User: The starting design is an 81-residue minibinder: MRKLNGAEQNLARKFMVALENFAADMLEEYGVLGEGITTEEIFLKFLNFMKSIYPKGSVKEEVAETVYVDELREHRERANQ
Its target is a death-on-curing family toxin from a type II toxin-antitoxin system of Nosocomiicoccus: MRYLTDEDIIELNKIVIKRYSPKEPVKVLDRNALNMIVENMKQEVYGKELYPKLEDKGAFLLYHLIKKHIFANGNKRTAYLSLKYFLSLNDYRLILDKRDAVDYIVDIAIRPYNLEEISLWIKNNMNKIS

Co-folded model of the target and the binder:
Amino acid sequence: MRYLTDEDIIELNKIVIKRYSPKEPVKVLDRNALNMIVENMKQEVYGKELYPKLEDKGAFLLYHLIKKHIFANGNKRTAYLSLKYFLSLNDYRLILDKRDAVDYIVDIAIRPYNLEEISLWIKNNMNKIS
Amino acid sequence: MRKLNGAEQNLARKFMVALENFAADMLEEYGVLGEGITTEEIFLKFLNFMKSIYPKGSVKEEVAETVYVDELREHRERANQ
């Protein structure tokens, strides 16, 4: 399992801000929460990973980057790119209509989701890179 | 261009994810306007965007140029098959 770093996520946020909101500051509001997200996706309890599958780890990453207001701006878009980058590091690509992806991510932001639902959505839309 | 080291290869992977997202945006925007955009035009627009955010001569600018050159070459090779 190859993991992204908090610095990778910050770089993706910079790209997002410069593309979509270039007049807004590139600013990390909670660096400690960001670090905890990256560390907790690797978490083990009694010698077993709490999030054992790739899609389980991806769901944790996506959910918490959307919910926790890590950045001043671009949290949803950064969460989406961070998920895609994490899957790519592990030889998977997310294949779906961007409008459908955006709608799902907005829905996560405004409703209580459980991680199992998000994990299934990722599983159903990810394809192995040959 | 020089061969990329492991850290630079990871950076290129991030930029490829960003390019894929950028391309989806371009296709949607041009579709709404009723205009066409080519794959080569998308790649050039992405390179110019990346150059606008990274200092001239920086490693990140160099990696963005490598992504552009490699993707353009692969696109042209597929077009000739």
């Amino acid at each position: 399992m190859r993991y992204l770093t908090d610095e990778d996520i910050i770089e993706l946020n910079k790209i997002v801000i410069k593309r979509y909101s270039p007049k807004e500051p590139v600013k990390v509001l909670d660096r400690n929460a960001l670090n905890m997200i990256v560390e907790n996706m690797k978490q083990e309890v009694y010698g077993k990973e709490l999030y054992p599958k790739l899609e389980d780890k991806g769901a944790f990453l996506l959910y918490h980057l959307i919910k926790k207001h890590i950045f001043a701006n671009g949290n949803k878009r950064t969460a989406y790119l961070s998920l895609k980058y994490f899957l790519s590091l592990n030889d998977y690509r997310l294949i779906l209509d961007k409008r459908d992806a955006v709608d799902y991510i907005v829905d996560i932001a405004i409703r209580p989701y459980n991680l199992e639902e998000i994990s299934l959505w990722i599983k159903n839309n990810m394809n192995k890179i040959s | 261009m020089r061969k990329l080291n492991g850290a630079e290869q990871n950076l290129a992977r991030k930029f490829m994810v960003a390019l894929e997202n950028f391309a989806a945006d371009m296709l949607e925007e041009y579709g709404v306007l009723g205009e066409g955009i080519t794959t080569e035009e998308i790649f050039l627009k992405f390179l110019n965007f990346m150059k606008s955010i990274y200092p001239k001569g920086s490693v990140k600018e160099e990696v963005a140029e490598t992504v552009y050159v490699d993707e353009l070459r692969e696109h042209r090779e597929r077009a000739n098959q």
How does the binder sit?

Advisor: All structures and binding effects here are computed, not measured. The binder's first helix supplies most of the interface. Its R13 and V17 lie against target Y85, and its F15 and A18 against target I15. Binder K14, E20, D25 and E29 form salt bridges with target D8, K84, K98 and R19, respectively. From the second helix, F49 and I53 cover target I15 and K18, while loop residue Y54 and third-helix K60 meet target E11.

User: Does Y54→D disrupt the binder's association with the target?

Advisor: Yes, it is predicted to disrupt it severely. The tyrosine rests against target E11 and hydrogen-bonds to it, whereas the aspartate design has no reliable placement. Losing the ring and putting a negative charge near a glutamate probably both hurt.

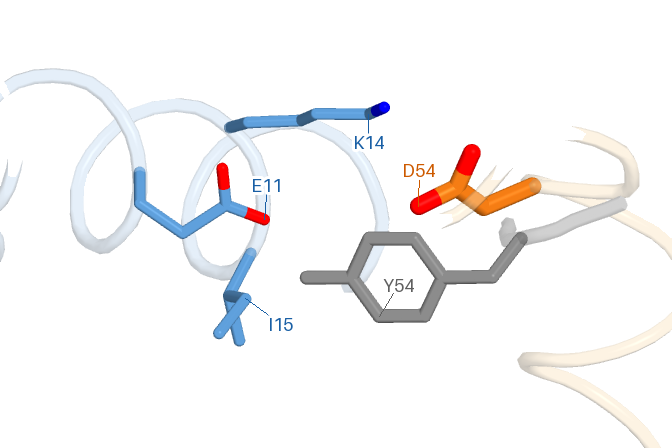
Y54→D laid onto the earlier pose, with the old side chain gray, the new one orange, and target E11, K14 and I15 blue. Dashes in these pictures mark polar contacts in a single prediction; the text follows the consensus of the predictions, so the two can differ.

User: Does L47→Y weaken or strengthen the association?

Advisor: It weakens the predicted association. Neither residue at this second-helix position keeps contact with the target. Binder Y54 gains packing against target K14, but binder D25 and E29 lose their salt bridges to target R19, so the larger ring may act indirectly.

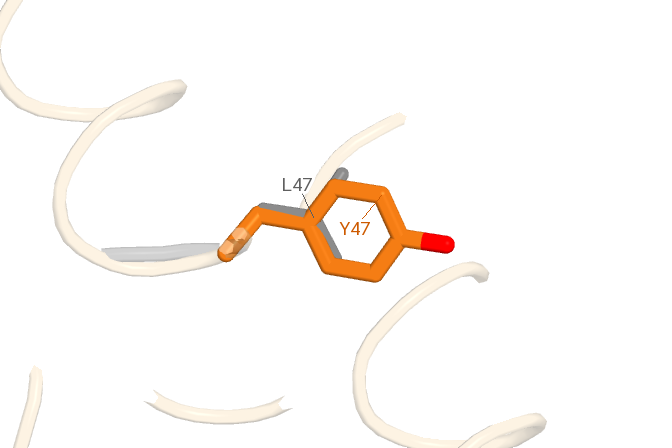
L47→Y, with no target residue near enough to draw.

User: Does the binder bind better with F49→Y and K60→Q?

Advisor: No, predicted binding is far worse. F49 lies against target I15, K18 and R19, and K60 pairs with target E11. The new design finds no convincing pose. Burying a hydroxyl or removing the positive charge could each be responsible.

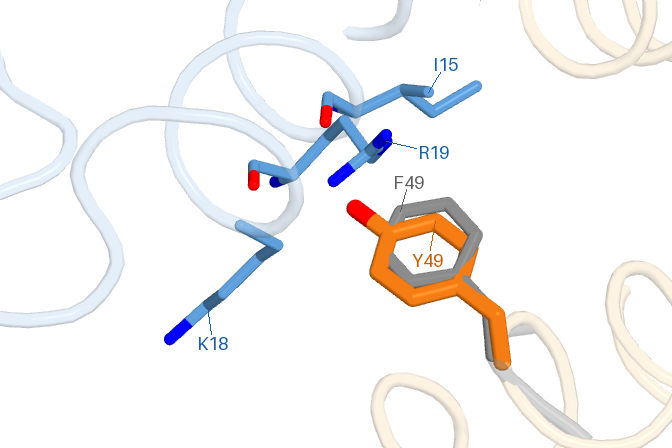
F49→Y laid onto the earlier pose, beside target I15, K18 and R19.

User: What is expected of R13→K with E20→D?

Advisor: Binding is likely to be greatly impaired. R13 hydrogen-bonds to target S88 and touches Y85 and L89, while E20 pairs with target K84. Both substitutions preserve charge, yet the binder cannot be placed confidently, suggesting that reach or shape matters at one or both sites.

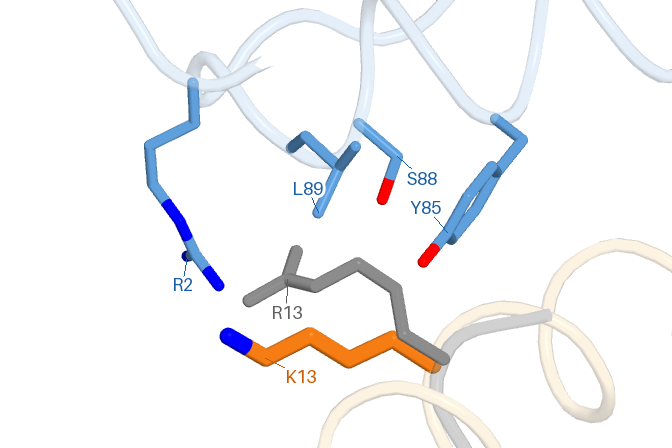
R13→K laid onto the earlier pose, beside target R2, Y85, S88 and L89.

User: Does E29→D disrupt the association?

Advisor: Yes, the modelled association suffers badly. E29 forms a salt bridge with target R19, and no dependable pose emerges with aspartate. The shorter acid may not reach, though that alone hardly explains so large an effect.

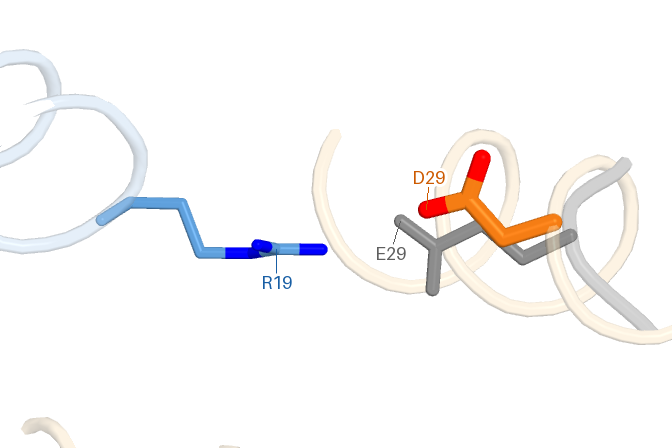
E29→D beside target R19.

User: Do R13→K and F49→L together weaken or strengthen it?

Advisor: They weaken it greatly in the prediction. R13 meets the target around S88, and F49 covers target I15, K18 and R19. With no trustworthy pose for the new design, neither its contacts nor each substitution's share can be established.

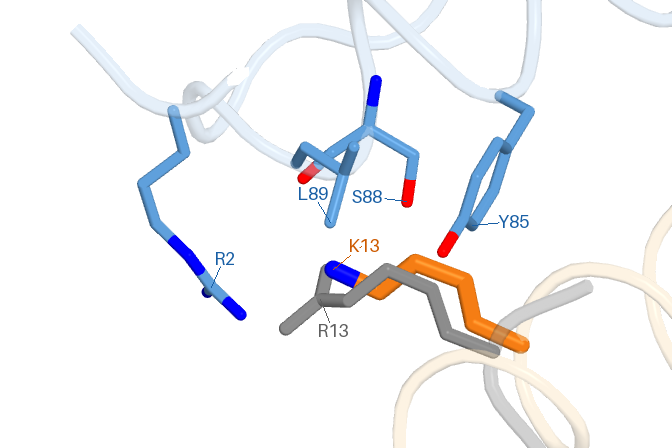
R13→K overlaid on the earlier pose, near target R2, Y85, S88 and L89.

User: Is binding better with E20→Q and F22→V?

Advisor: No, it is expected to be far worse. Glutamine removes the charge that pairs with target K84, and valine replaces a first-helix ring lying against target R19. Either loss might explain why the binder's placement becomes uncertain.

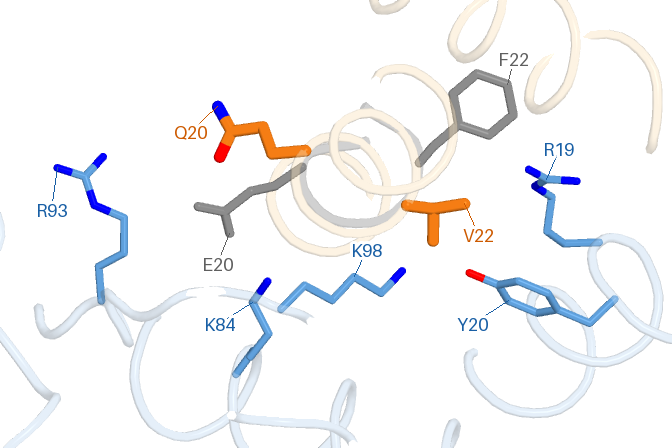
E20→Q and F22→V laid onto the earlier pose, with target R19, Y20, K84, R93 and K98.

User: How should R13→I with M50→L compare with the starting design?

Advisor: Binding is likely improved, and this becomes the working design. I13 keeps the packing against target Y85, gives up the hydrogen bonds to S88, and removes a positive charge near target R2. In the second helix, M50 only grazes target I15, and L50 makes no lasting contact. Binder D25 also trades its salt bridge with target R19 for one with R77. Relief of charge repulsion is a plausible reason, but neither substitution can be credited alone.

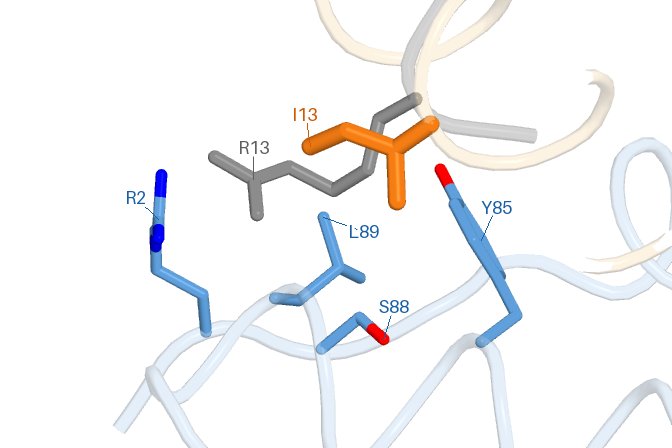
R13→I beside target R2, Y85, S88 and L89.

User: Does Y54→F disrupt the working design's association?

Advisor: Yes, severe disruption is predicted. Phenylalanine keeps the ring but lacks the hydroxyl that bonds to target E11, and the design has no well-defined pose. That hydrogen bond appears to be important.

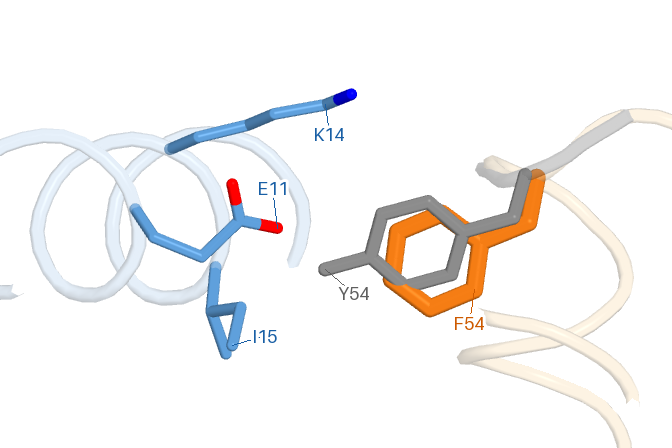
Y54→F laid onto the earlier pose, beside target E11, K14 and I15.

User: Do E20→D and D25→L weaken or strengthen the association?

Advisor: They sharply weaken the computed association. In the working design, E20 pairs with target K84 and R93, while D25 pairs with target R77 and K98 and hydrogen-bonds to target Y20. No reliable pose remains. Shortening one acid and removing the other probably suits this basic surface poorly.

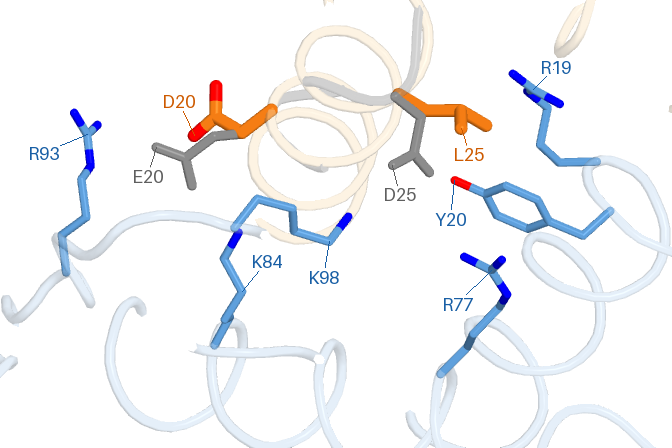
E20→D and D25→L laid onto the earlier pose, with target R19, Y20, R77, K84, R93 and K98.

User: Does the binder bind better with F15→Y?

Advisor: No, predicted binding is worse. Both rings contact target I15, but binder V17 loses its packing against target L81. The added hydroxyl may be unwelcome beside a nonpolar side chain.

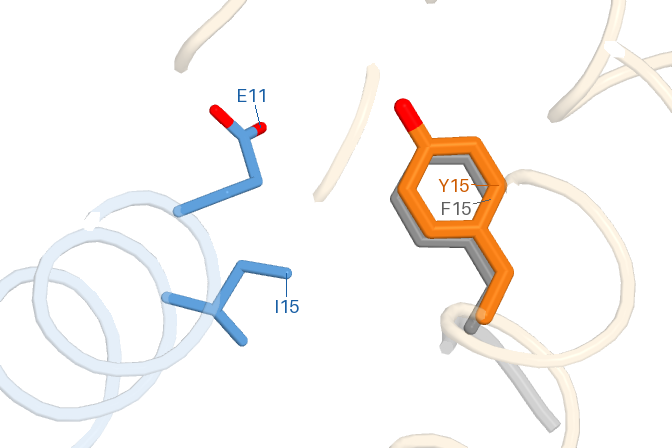
F15→Y beside target E11 and I15.

User: What is the expected outcome of E20→A with Y54→R?

Advisor: Binding is likely much poorer than the working design's. Alanine cannot keep the salt bridges to target K84 and R93, and arginine replaces the ring that meets target E11. Although arginine could in principle pair with that glutamate, this combination yields no credible placement.

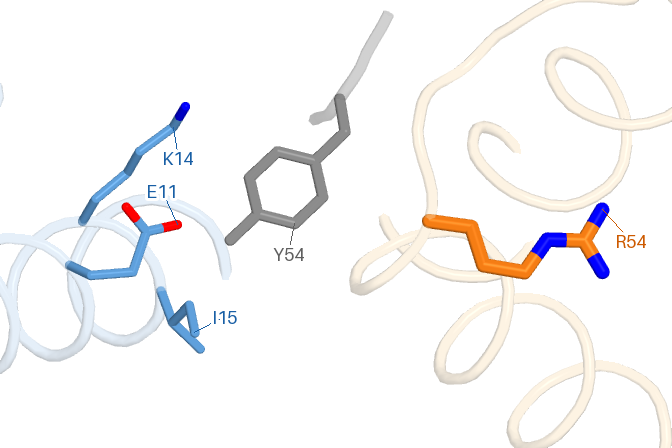
Y54→R laid onto the earlier pose, beside target E11, K14 and I15.

User: Do F22→W and Y54→F disrupt the association?

Advisor: Yes, heavily, according to the prediction. F22 touches target I15, R19 and Y20, whereas W22 keeps only R19. F54 still rests against target E11 but loses the hydrogen bond. New contacts elsewhere, including binder K14 with target E11, do not compensate. Since Y54→F is very damaging alone, it may be enough to explain this.

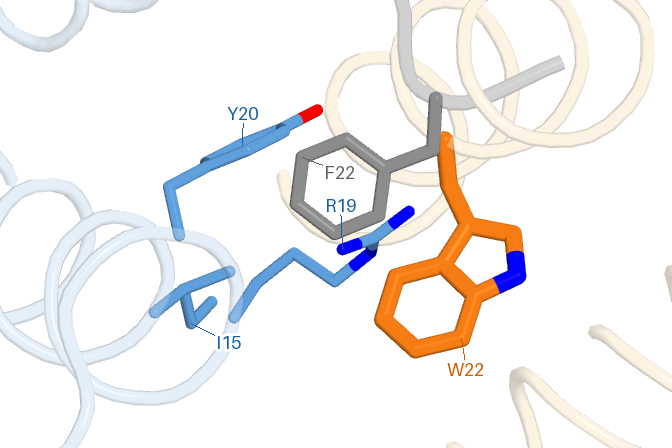
F22→W beside target I15, R19 and Y20.

User: Does F49→L alone weaken or strengthen it?

Advisor: It greatly weakens the modelled association. The ring spans target I15, K18 and R19, and with leucine the binder has no clear pose. Lysine and arginine have long hydrocarbon stems, which a broad aromatic face probably covers better than a smaller, branched side chain.

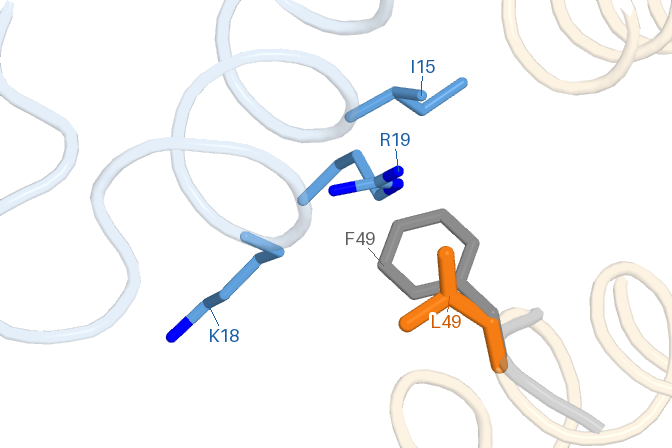
F49→L laid onto the earlier pose, beside target I15, K18 and R19.

User: Is binding better with V32→K?

Advisor: Yes, it is predicted to be better, and K32 joins I13 and L50 in the working design. Neither valine nor lysine at this first-helix site holds a contact with the target. Elsewhere, binder D25 regains target R19 in place of R77, and binder N21 swaps hydrogen bonds with target Y20 and K98 for one with K84. The benefit seems indirect, and these contacts do not clearly explain it.

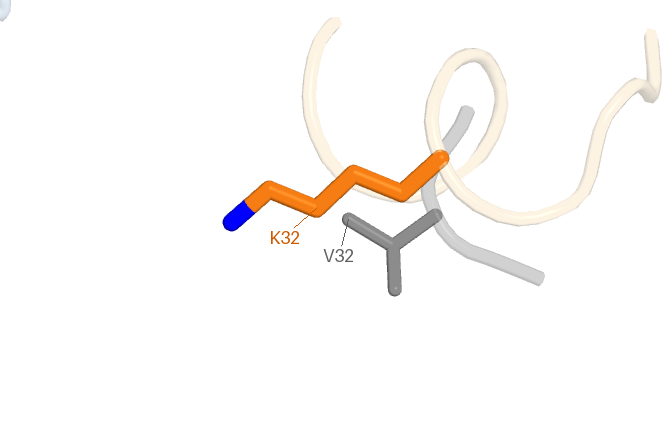
V32→K, with no target residue near enough to draw.

User: What is expected of F22→W with K60→R?

Advisor: Binding is likely comparable, so neither is kept. W22 lies against target R19 as F22 does, and R60 preserves the packing and salt bridge with target E11. Binder N10 and I13 gain contacts, while D25 loses its bridge to target R19. Keeping both aromatic character and positive charge may be why the pair is tolerated.

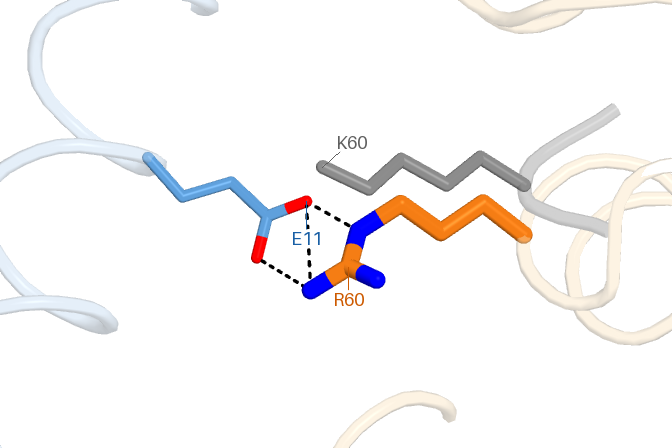
K60→R beside target E11.

User: Does D70→E disrupt the association?

Advisor: No, the predicted association is essentially unaffected. Neither acid at this third-helix position engages the target consistently, and the charge is unchanged. The working design keeps D70.

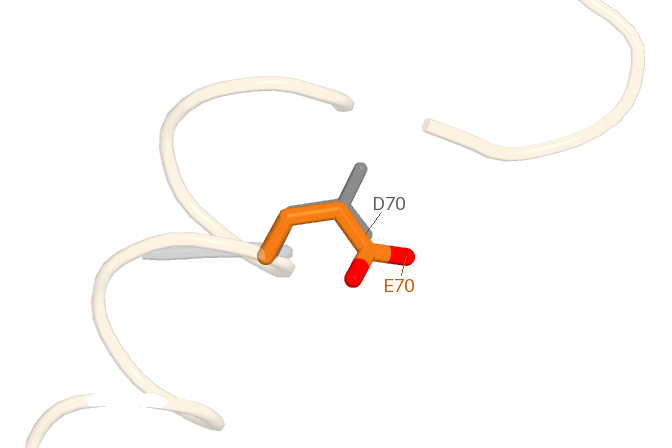
D70→E, with no target residue near enough to draw.

User: Do E20→K and F49→L weaken or strengthen the association?

Advisor: They are predicted to weaken it greatly. K20 loses the salt bridges to target K84 and R93, which would probably repel it. The binder shifts, with L49 meeting target D107 and R111 instead of I15, K18 and R19, and binder N10 and K14 lose contacts too. F49→L is already very harmful alone, so the cost of the charge reversal is unclear.

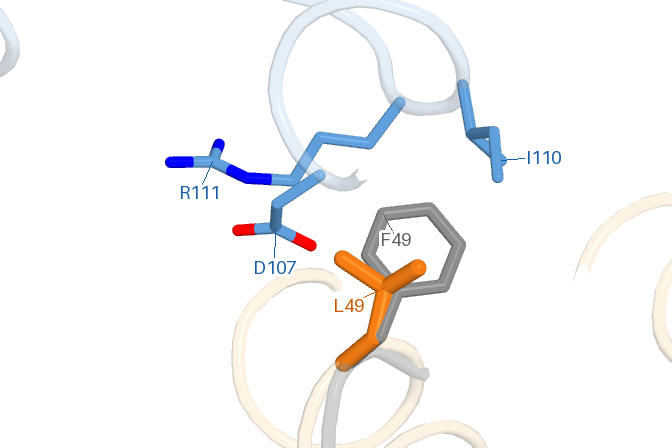
F49→L with the old binder laid onto the new pose, beside target D107, I110 and R111.

User: Does the binder bind better with E28→D?

Advisor: No, computed binding is about the same, and E28 stays. This first-helix glutamate only brushes target R99, and aspartate makes no sustained contact, so there seems to be little to lose.

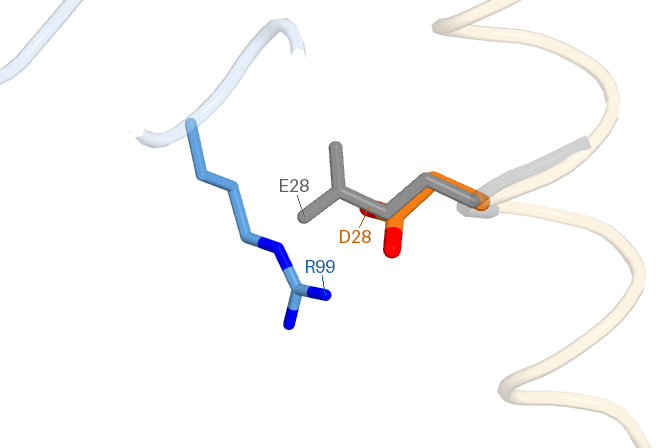
E28→D near target R99.

User: Which design is best overall?

Advisor: The design carrying R13→I, M50→L and V32→K has a confidently modelled interface and better predicted binding than the start: MRKLNGAEQNLAIKFMVALENFAADMLEEYGKLGEGITTEEIFLKFLNFLKSIYPKGSVKEEVAETVYVDELREHRERANQ

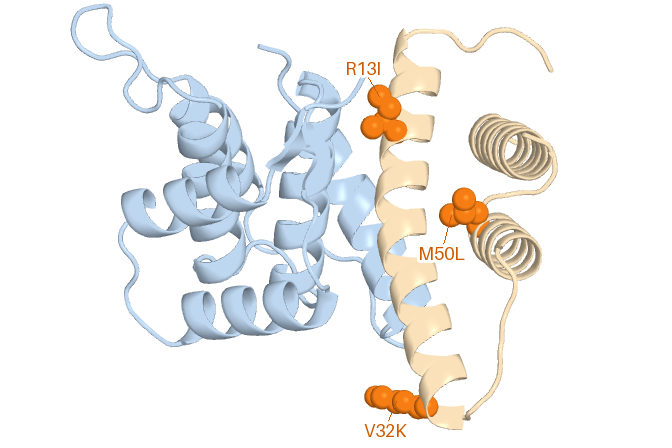
The whole final complex, with the target pale blue, the binder pale orange and the side chains that differ from the start as orange spheres.

User: What does this target want from a binder?

Advisor: The predictions most clearly favor two aromatic anchors: phenylalanine at binder position 49, across target I15, K18 and R19, and tyrosine at 54, with its hydroxyl on target E11. They also prefer phenylalanine to tyrosine at 15, against target I15.

Around these, the favored design matches charges. Binder K14 and K60 meet target D8 and E11, binder E20 meets target K84 and R93, and binder D25 meets target R19 and K98. It also sets an aromatic residue at 22 against target R19. Support here is less direct, since 14 is never varied and 20, 22, 25 and 60 change only alongside other positions. Isoleucine at 13, against target Y85, is favored together with leucine at 50, and lysine is favored at 32 despite having no steady partner.

The predictions argue against shrinking F49, removing the hydroxyl of Y54, and combinations that shorten or remove the acids at 20 and 25. They also disfavor tyrosine at 47 and aspartate at 29, although neither position contacts the target steadily in the final design, so lying outside the interface does not make a position safe to change.